# Mutating a minibinder against a Thermoprotei TrmB domain protein

The starting design was a 90-residue minibinder that sat against its target through helix 2, the loop after it, and helix 4. The target was a transcription regulator TrmB N-terminal domain-containing protein from Thermoprotei, possibly just one domain of it.

Target sequence: MKVYEVLNRCPWTIVFLIRLKDLGGEASALEVAKETGVKSSIVKRAMWWLRKYGFVEEVPNVEPKRFKLKTEAYRFIEKLVMNMWVKGNTIVILWGKTYYAFIIRESKVIVKTVGKEVVDEARKLSVNVGNVKVRDISDGLGVPMNLASVILRVLKTMS

Starting binder: SATAEKLKEETEDAIAKAKSASQIMDVLFDNYDFNDGSLEPKDAAELLKFFKEFFKEKMAESKKEDKKKDERNLKDLENLIKKFEKEAKQ

Every structure and binding outcome here was predicted by computer, and none was measured.

On binder helix 2, Met25 and Phe29 covered a hydrophobic patch formed by target Val134 and Met145, while Asp26 paired with target Arg135. In the loop, Asp33 and Asp36 both formed salt bridges with target Arg153, and Asn35 hydrogen-bonded to target Asn146. From helix 4, Lys69, Asp76 and Leu80 met target Asp139, Pro144 and Asn146, respectively.

## Candidate 1: p.Asp33His

Histidine replaced the loop's Asp33, a salt-bridge partner of target Arg153. The variant was dropped, as it was predicted to bind far worse than the start. His33 found no stable contact, and a new hydrogen bond from binder Asn35 to target Ser149 did not compensate. A mostly neutral ring probably could not stand in for a carboxylate beside arginine.

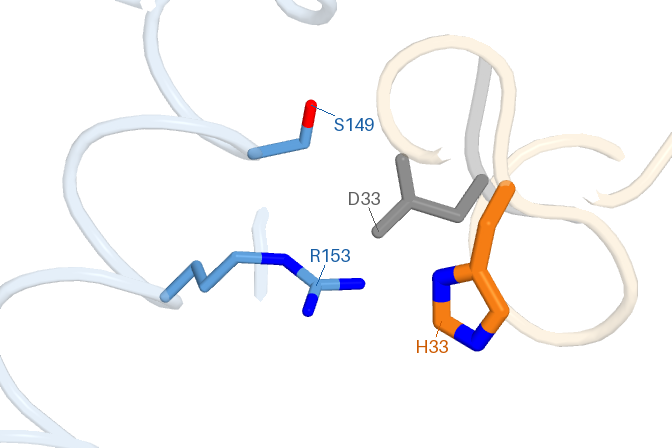
The p.Asp33His site with target Ser149 and Arg153, showing the old side chain in gray, the new one in orange and target residues in blue. Throughout, dashed lines are the polar contacts of just the one model drawn; a bond that most other predictions lack is treated as absent in the text.

## Candidate 2: p.Asp36Glu

This mutation lengthened the loop's Asp36, which rested on target Ile103, paired with Arg153 and made a backbone hydrogen bond to Arg105. The predicted outcome was a much looser binder than the best design so far. Glu36 kept the salt bridge but lost the other contacts, although binder Asn35 gained a hydrogen bond to target Lys112. Charge alone was apparently not enough, and aspartate's shorter reach seemed to matter.

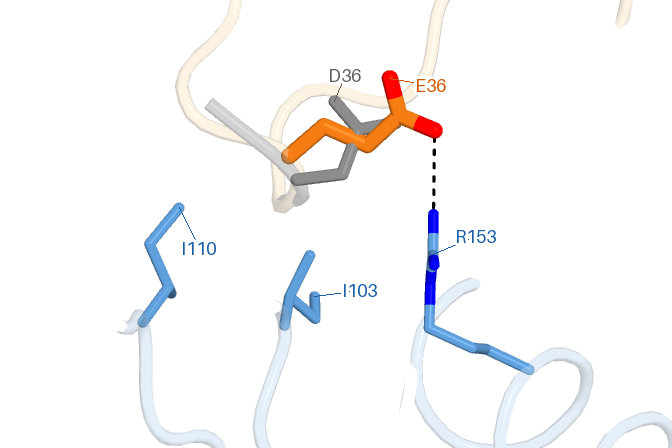
The p.Asp36Glu site with target Ile103, Ile110 and Arg153.

## Candidate 3: p.Leu80Tyr

On helix 4, Leu80 lay against target Asn146 and was exchanged for tyrosine. This rendered the binder far weaker in the prediction. Tyr80 could not be placed reliably, so no contacts explained the loss. One guess is that the large ring fitted poorly where leucine had sat.

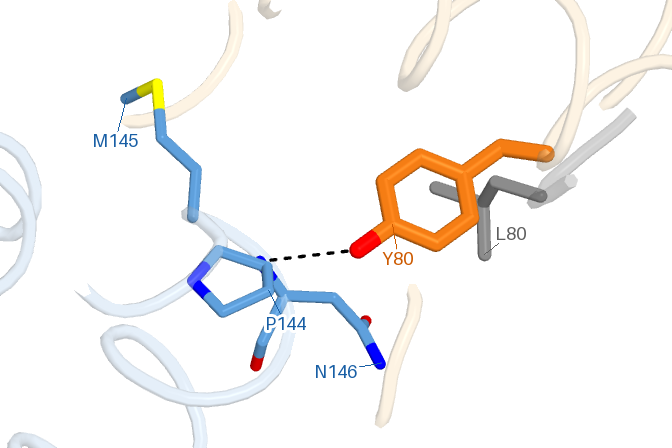
The p.Leu80Tyr site with target Pro144, Met145 and Asn146.

## Candidate 4: p.Asn73Ile

Asn73 on helix 4, which only grazed target Met145, became isoleucine. Predicted binding held about steady, and the mutation was not kept. Ile73 made no lasting target contact, though binder Ser22 settled against target Arg135 and binder Asp30 paired with target Lys133. Swapping one largely unengaged side chain for another presumably changed little.

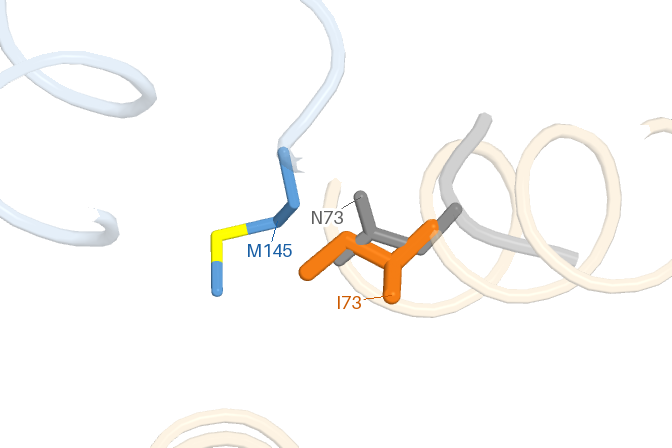
The p.Asn73Ile site with target Met145.

## Candidate 5: p.Asp36Gly

Glycine replaced Asp36, the loop residue touching target Ile103, Arg105 and Arg153. This variant was a drop, with far worse computed binding. Gly36 merely brushed those residues and Ile110, and binder Leu80 came away from target Asn146. Losing the charge and loosening the loop probably both hurt. Together with the glutamate result, this suggested a need for an acid of aspartate's size.

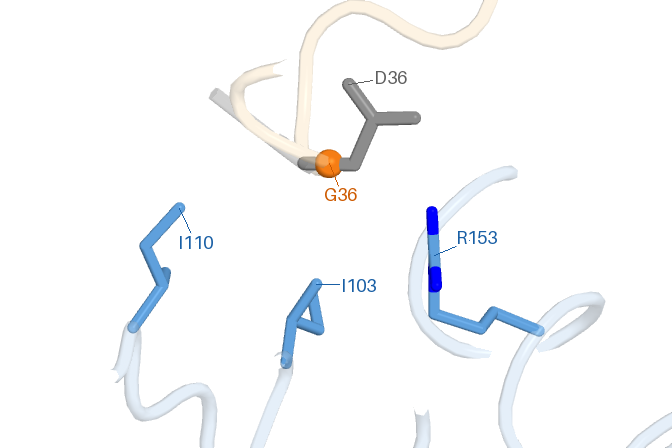
The p.Asp36Gly site with target Ile103, Ile110 and Arg153.

## Candidate 6: p.Phe29Val

Phe29 on helix 2 spanned target Val134, Met145 and Asn146 before it was changed to valine. The modelled result was much looser binding than in the best design so far. Val29 reached only target Val134 and Arg135. Some neighbors picked up contacts, including binder Phe34 with target Met145, but binder Asp36 lost its hold on target Ile103 and Arg153. The aromatic ring likely both covered the hydrophobic patch and helped seat the loop.

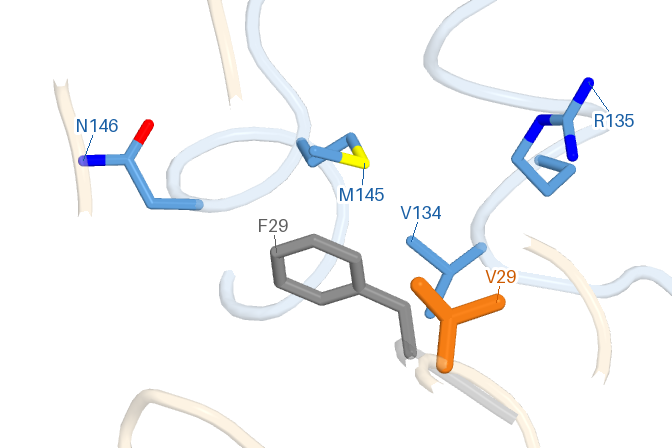
The p.Phe29Val site with target Val134, Arg135, Met145 and Asn146.

## Candidate 7: p.Asp76Ile

Isoleucine took the place of Asp76, which leaned on target Pro144 from helix 4. The mutation left the binder with far lower predicted affinity. Ile76 still touched the proline, but binder Met25 lost target Met145, and hydrogen bonds from the loop to target Asn146 and Arg105 disappeared. A branched hydrophobic side chain may look reasonable beside proline, yet here it seemed to shift how the binder sat.

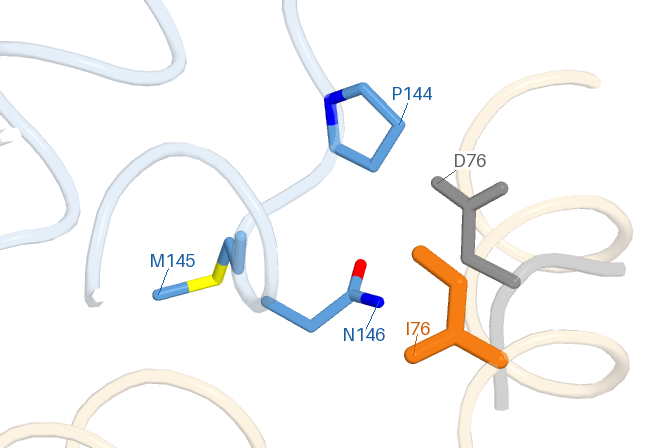
The p.Asp76Ile site with target Pro144, Met145 and Asn146.

## Candidate 8: p.Ser22Ala

Ser22 on helix 2, in glancing contact with target Arg135, became alanine. Predicted binding improved, and this became the best design so far. Ala22 touched Arg135 just as lightly, so the contacts did not explain the gain. Alanine favors helices more than serine does and may have steadied helix 2.

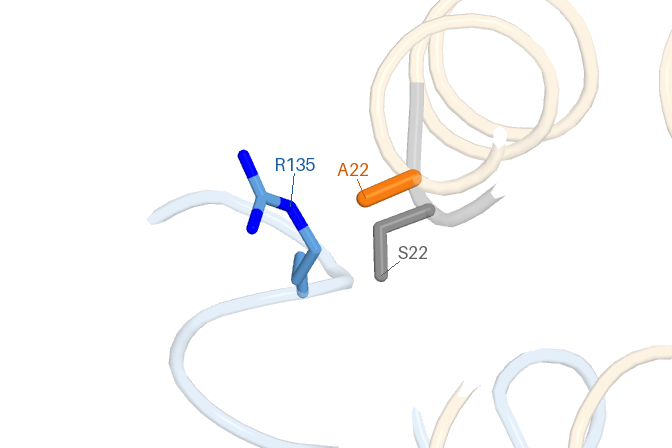
The p.Ser22Ala site with target Arg135.

## Candidate 9: p.Asn73Tyr

With Ala22 carried forward, tyrosine replaced Asn73, which still only skimmed target Met145. The variant was a keeper, predicted to bind better, and later candidates were built on p.Ser22Ala + p.Asn73Tyr.

Tyr73 lay across target Arg135, Asp139 and Met145 and hydrogen-bonded to Asp139. Binder Asp30 also paired with target Lys133, and binder Arg72 hydrogen-bonded to target Ser138, although binder Phe29 lost target Asn146. Tyrosine probably bridged a gap that asparagine and isoleucine could not, offering a ring for the methionine and a hydroxyl for the aspartate.

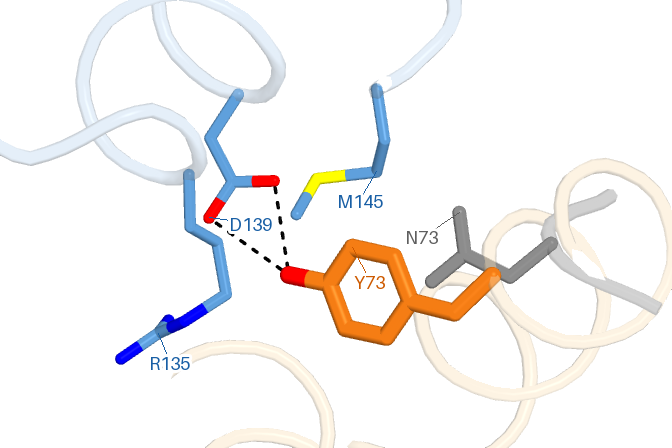
The p.Asn73Tyr site with target Arg135, Asp139 and Met145.

## Candidate 10: p.Lys69Gln

Lys69 on helix 4, which sat against target Asp139 in a salt bridge, was changed to glutamine. The expected affinity was on par with the best design so far, and lysine stayed. Gln69 hydrogen-bonded to the same aspartate, while binder Asp30 nestled against target Lys133. A neutral hydrogen-bond donor apparently served about as well as a positive charge.

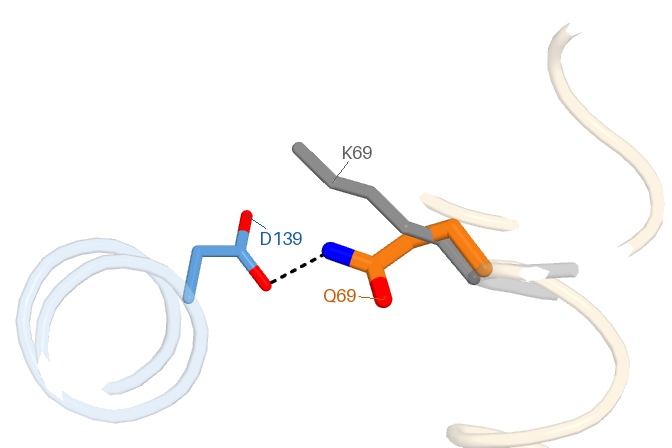
The p.Lys69Gln site with target Asp139.

## Candidate 11: p.Tyr73Glu

Glutamate replaced Tyr73, which contacted target Arg135, Asp139 and Met145. This made the binder neither clearly stronger nor weaker in the prediction, so tyrosine was retained. Glu73 formed a salt bridge with Arg135 but sat near the like-charged Asp139. Binder Phe29 regained target Asn146, while binder Asp30 lost target Lys133 and binder Ala22 drew away from Arg135. The new ion pair may have offset the missing ring, suggesting more than one way to engage this spot.

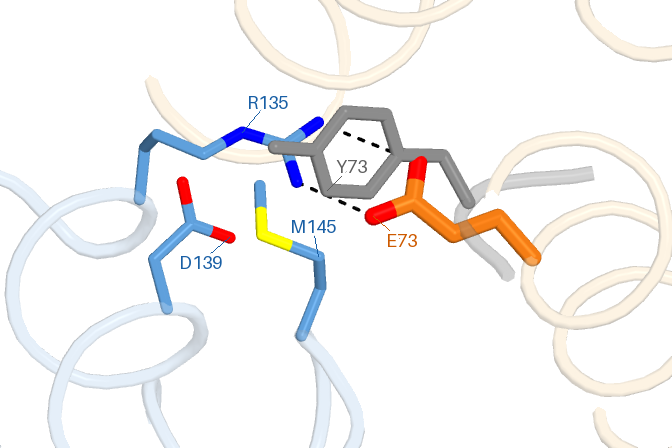
The p.Tyr73Glu site with target Arg135, Asp139 and Met145.

## Candidate 12: p.Leu80Gln

Leu80, resting on target Asn146, became glutamine. Computed binding deteriorated against the best design so far, and leucine stayed. Gln80 kept the contact and binder Phe29 added one with target Ser149, so the contacts gave no clear cause. Leucine's compact, nonpolar surface may simply be easier to bury than an amide.

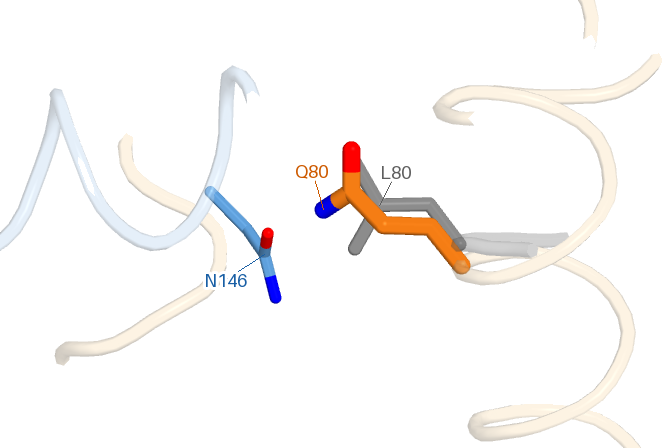
The p.Leu80Gln site with target Asn146.

## Candidate 13: p.Asp26His

Histidine was substituted for Asp26 on helix 2, which lay along target Arg135 and formed a salt bridge with it. The variant was discarded, with far worse predicted binding. His26 still touched the arginine, but without the ion pair. Binder Asp30 switched from target Lys133 to Arg135, and binder Ala22 and Asp36 came off target Arg135 and Ile103, respectively. Borrowing a neighboring acid apparently could not replace having one at position 26.

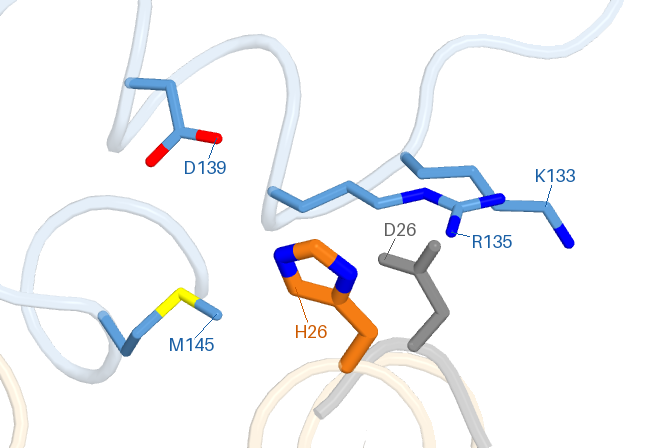
The p.Asp26His site with target Lys133, Arg135, Asp139 and Met145.

## Candidate 14: p.Tyr73Thr

Tyr73, stretched over target Arg135, Asp139 and Met145, was changed to threonine. The prediction was for a much looser binder than the best design so far, so tyrosine remained. Thr73 held no consistent contact. Binder Arg72 also lost its hydrogen bonds to target Ser138 and the Val143 backbone, and binder Asp76 lost its bond to the target Met145 backbone. Threonine was probably too short to engage the target as tyrosine and glutamate had.

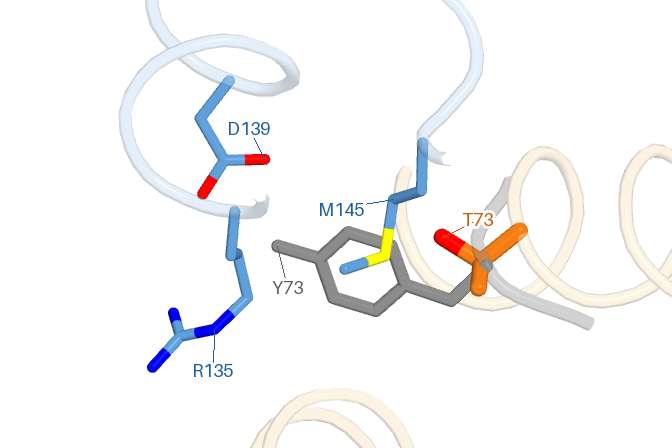
The p.Tyr73Thr site with target Arg135, Asp139 and Met145.

## Candidate 15: p.Leu80Arg

Arginine replaced Leu80, the helix 4 neighbor of target Asn146. This rendered the binder far weaker in modelled affinity, and it was not kept. Arg80 still met Asn146 but brought a positive charge close to target Lys112. Repulsion plausibly added to the cost of losing leucine, which would explain a larger drop than with glutamine.

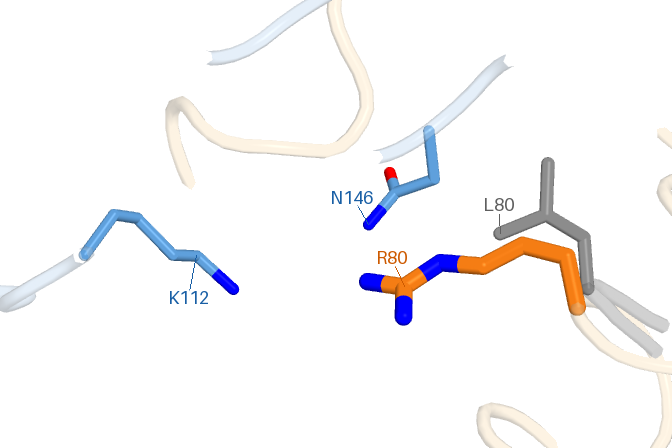
The p.Leu80Arg site with target Lys112 and Asn146.

## The final design and what this target wants

The best design overall was p.Ser22Ala + p.Asn73Tyr. It was predicted to bind far better than the start, and its interface was modelled with confidence.

Final binder: SATAEKLKEETEDAIAKAKSAAQIMDVLFDNYDFNDGSLEPKDAAELLKFFKEFFKEKMAESKKEDKKKDERYLKDLENLIKKFEKEAKQ

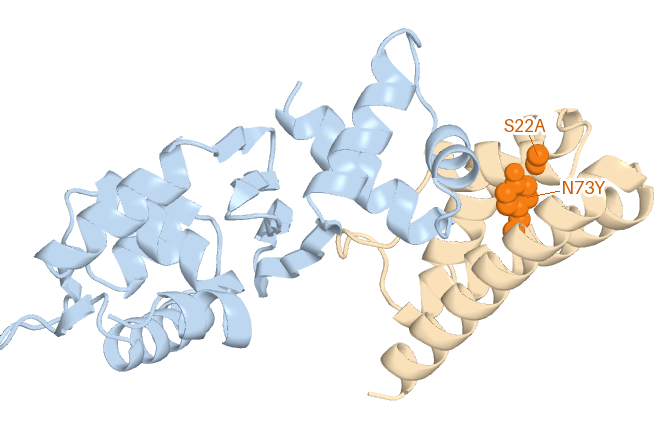
The final complex, with the target in pale blue, the binder in pale orange and the side chains from p.Ser22Ala + p.Asn73Tyr as orange spheres.

The predictions favored a hydrophobic center ringed by well-placed acids. Binder Phe29 covered target Val134 and Met145, Asp26 paired with target Arg135, and Asp33 and Asp36 shared target Arg153. Binder Asp76 sat on target Pro144 and hydrogen-bonded to the Met145 backbone, while leucine was the best residue tried at position 80. Binder Met25 and Asn35 also contributed contacts but were never mutated.

The predicted gains came from alanine at position 22 and from a side chain at 73 that reached the target, with glutamate doing about as well as tyrosine. Position 69 accepted either lysine or glutamine opposite target Asp139.

The predictions argued against removing the acids at 26, 33, 36 or 76, or even lengthening the one at 36. They also disfavored shrinking Phe29, leaving a short side chain at 73, and putting a bulky aromatic, polar or positive residue at 80.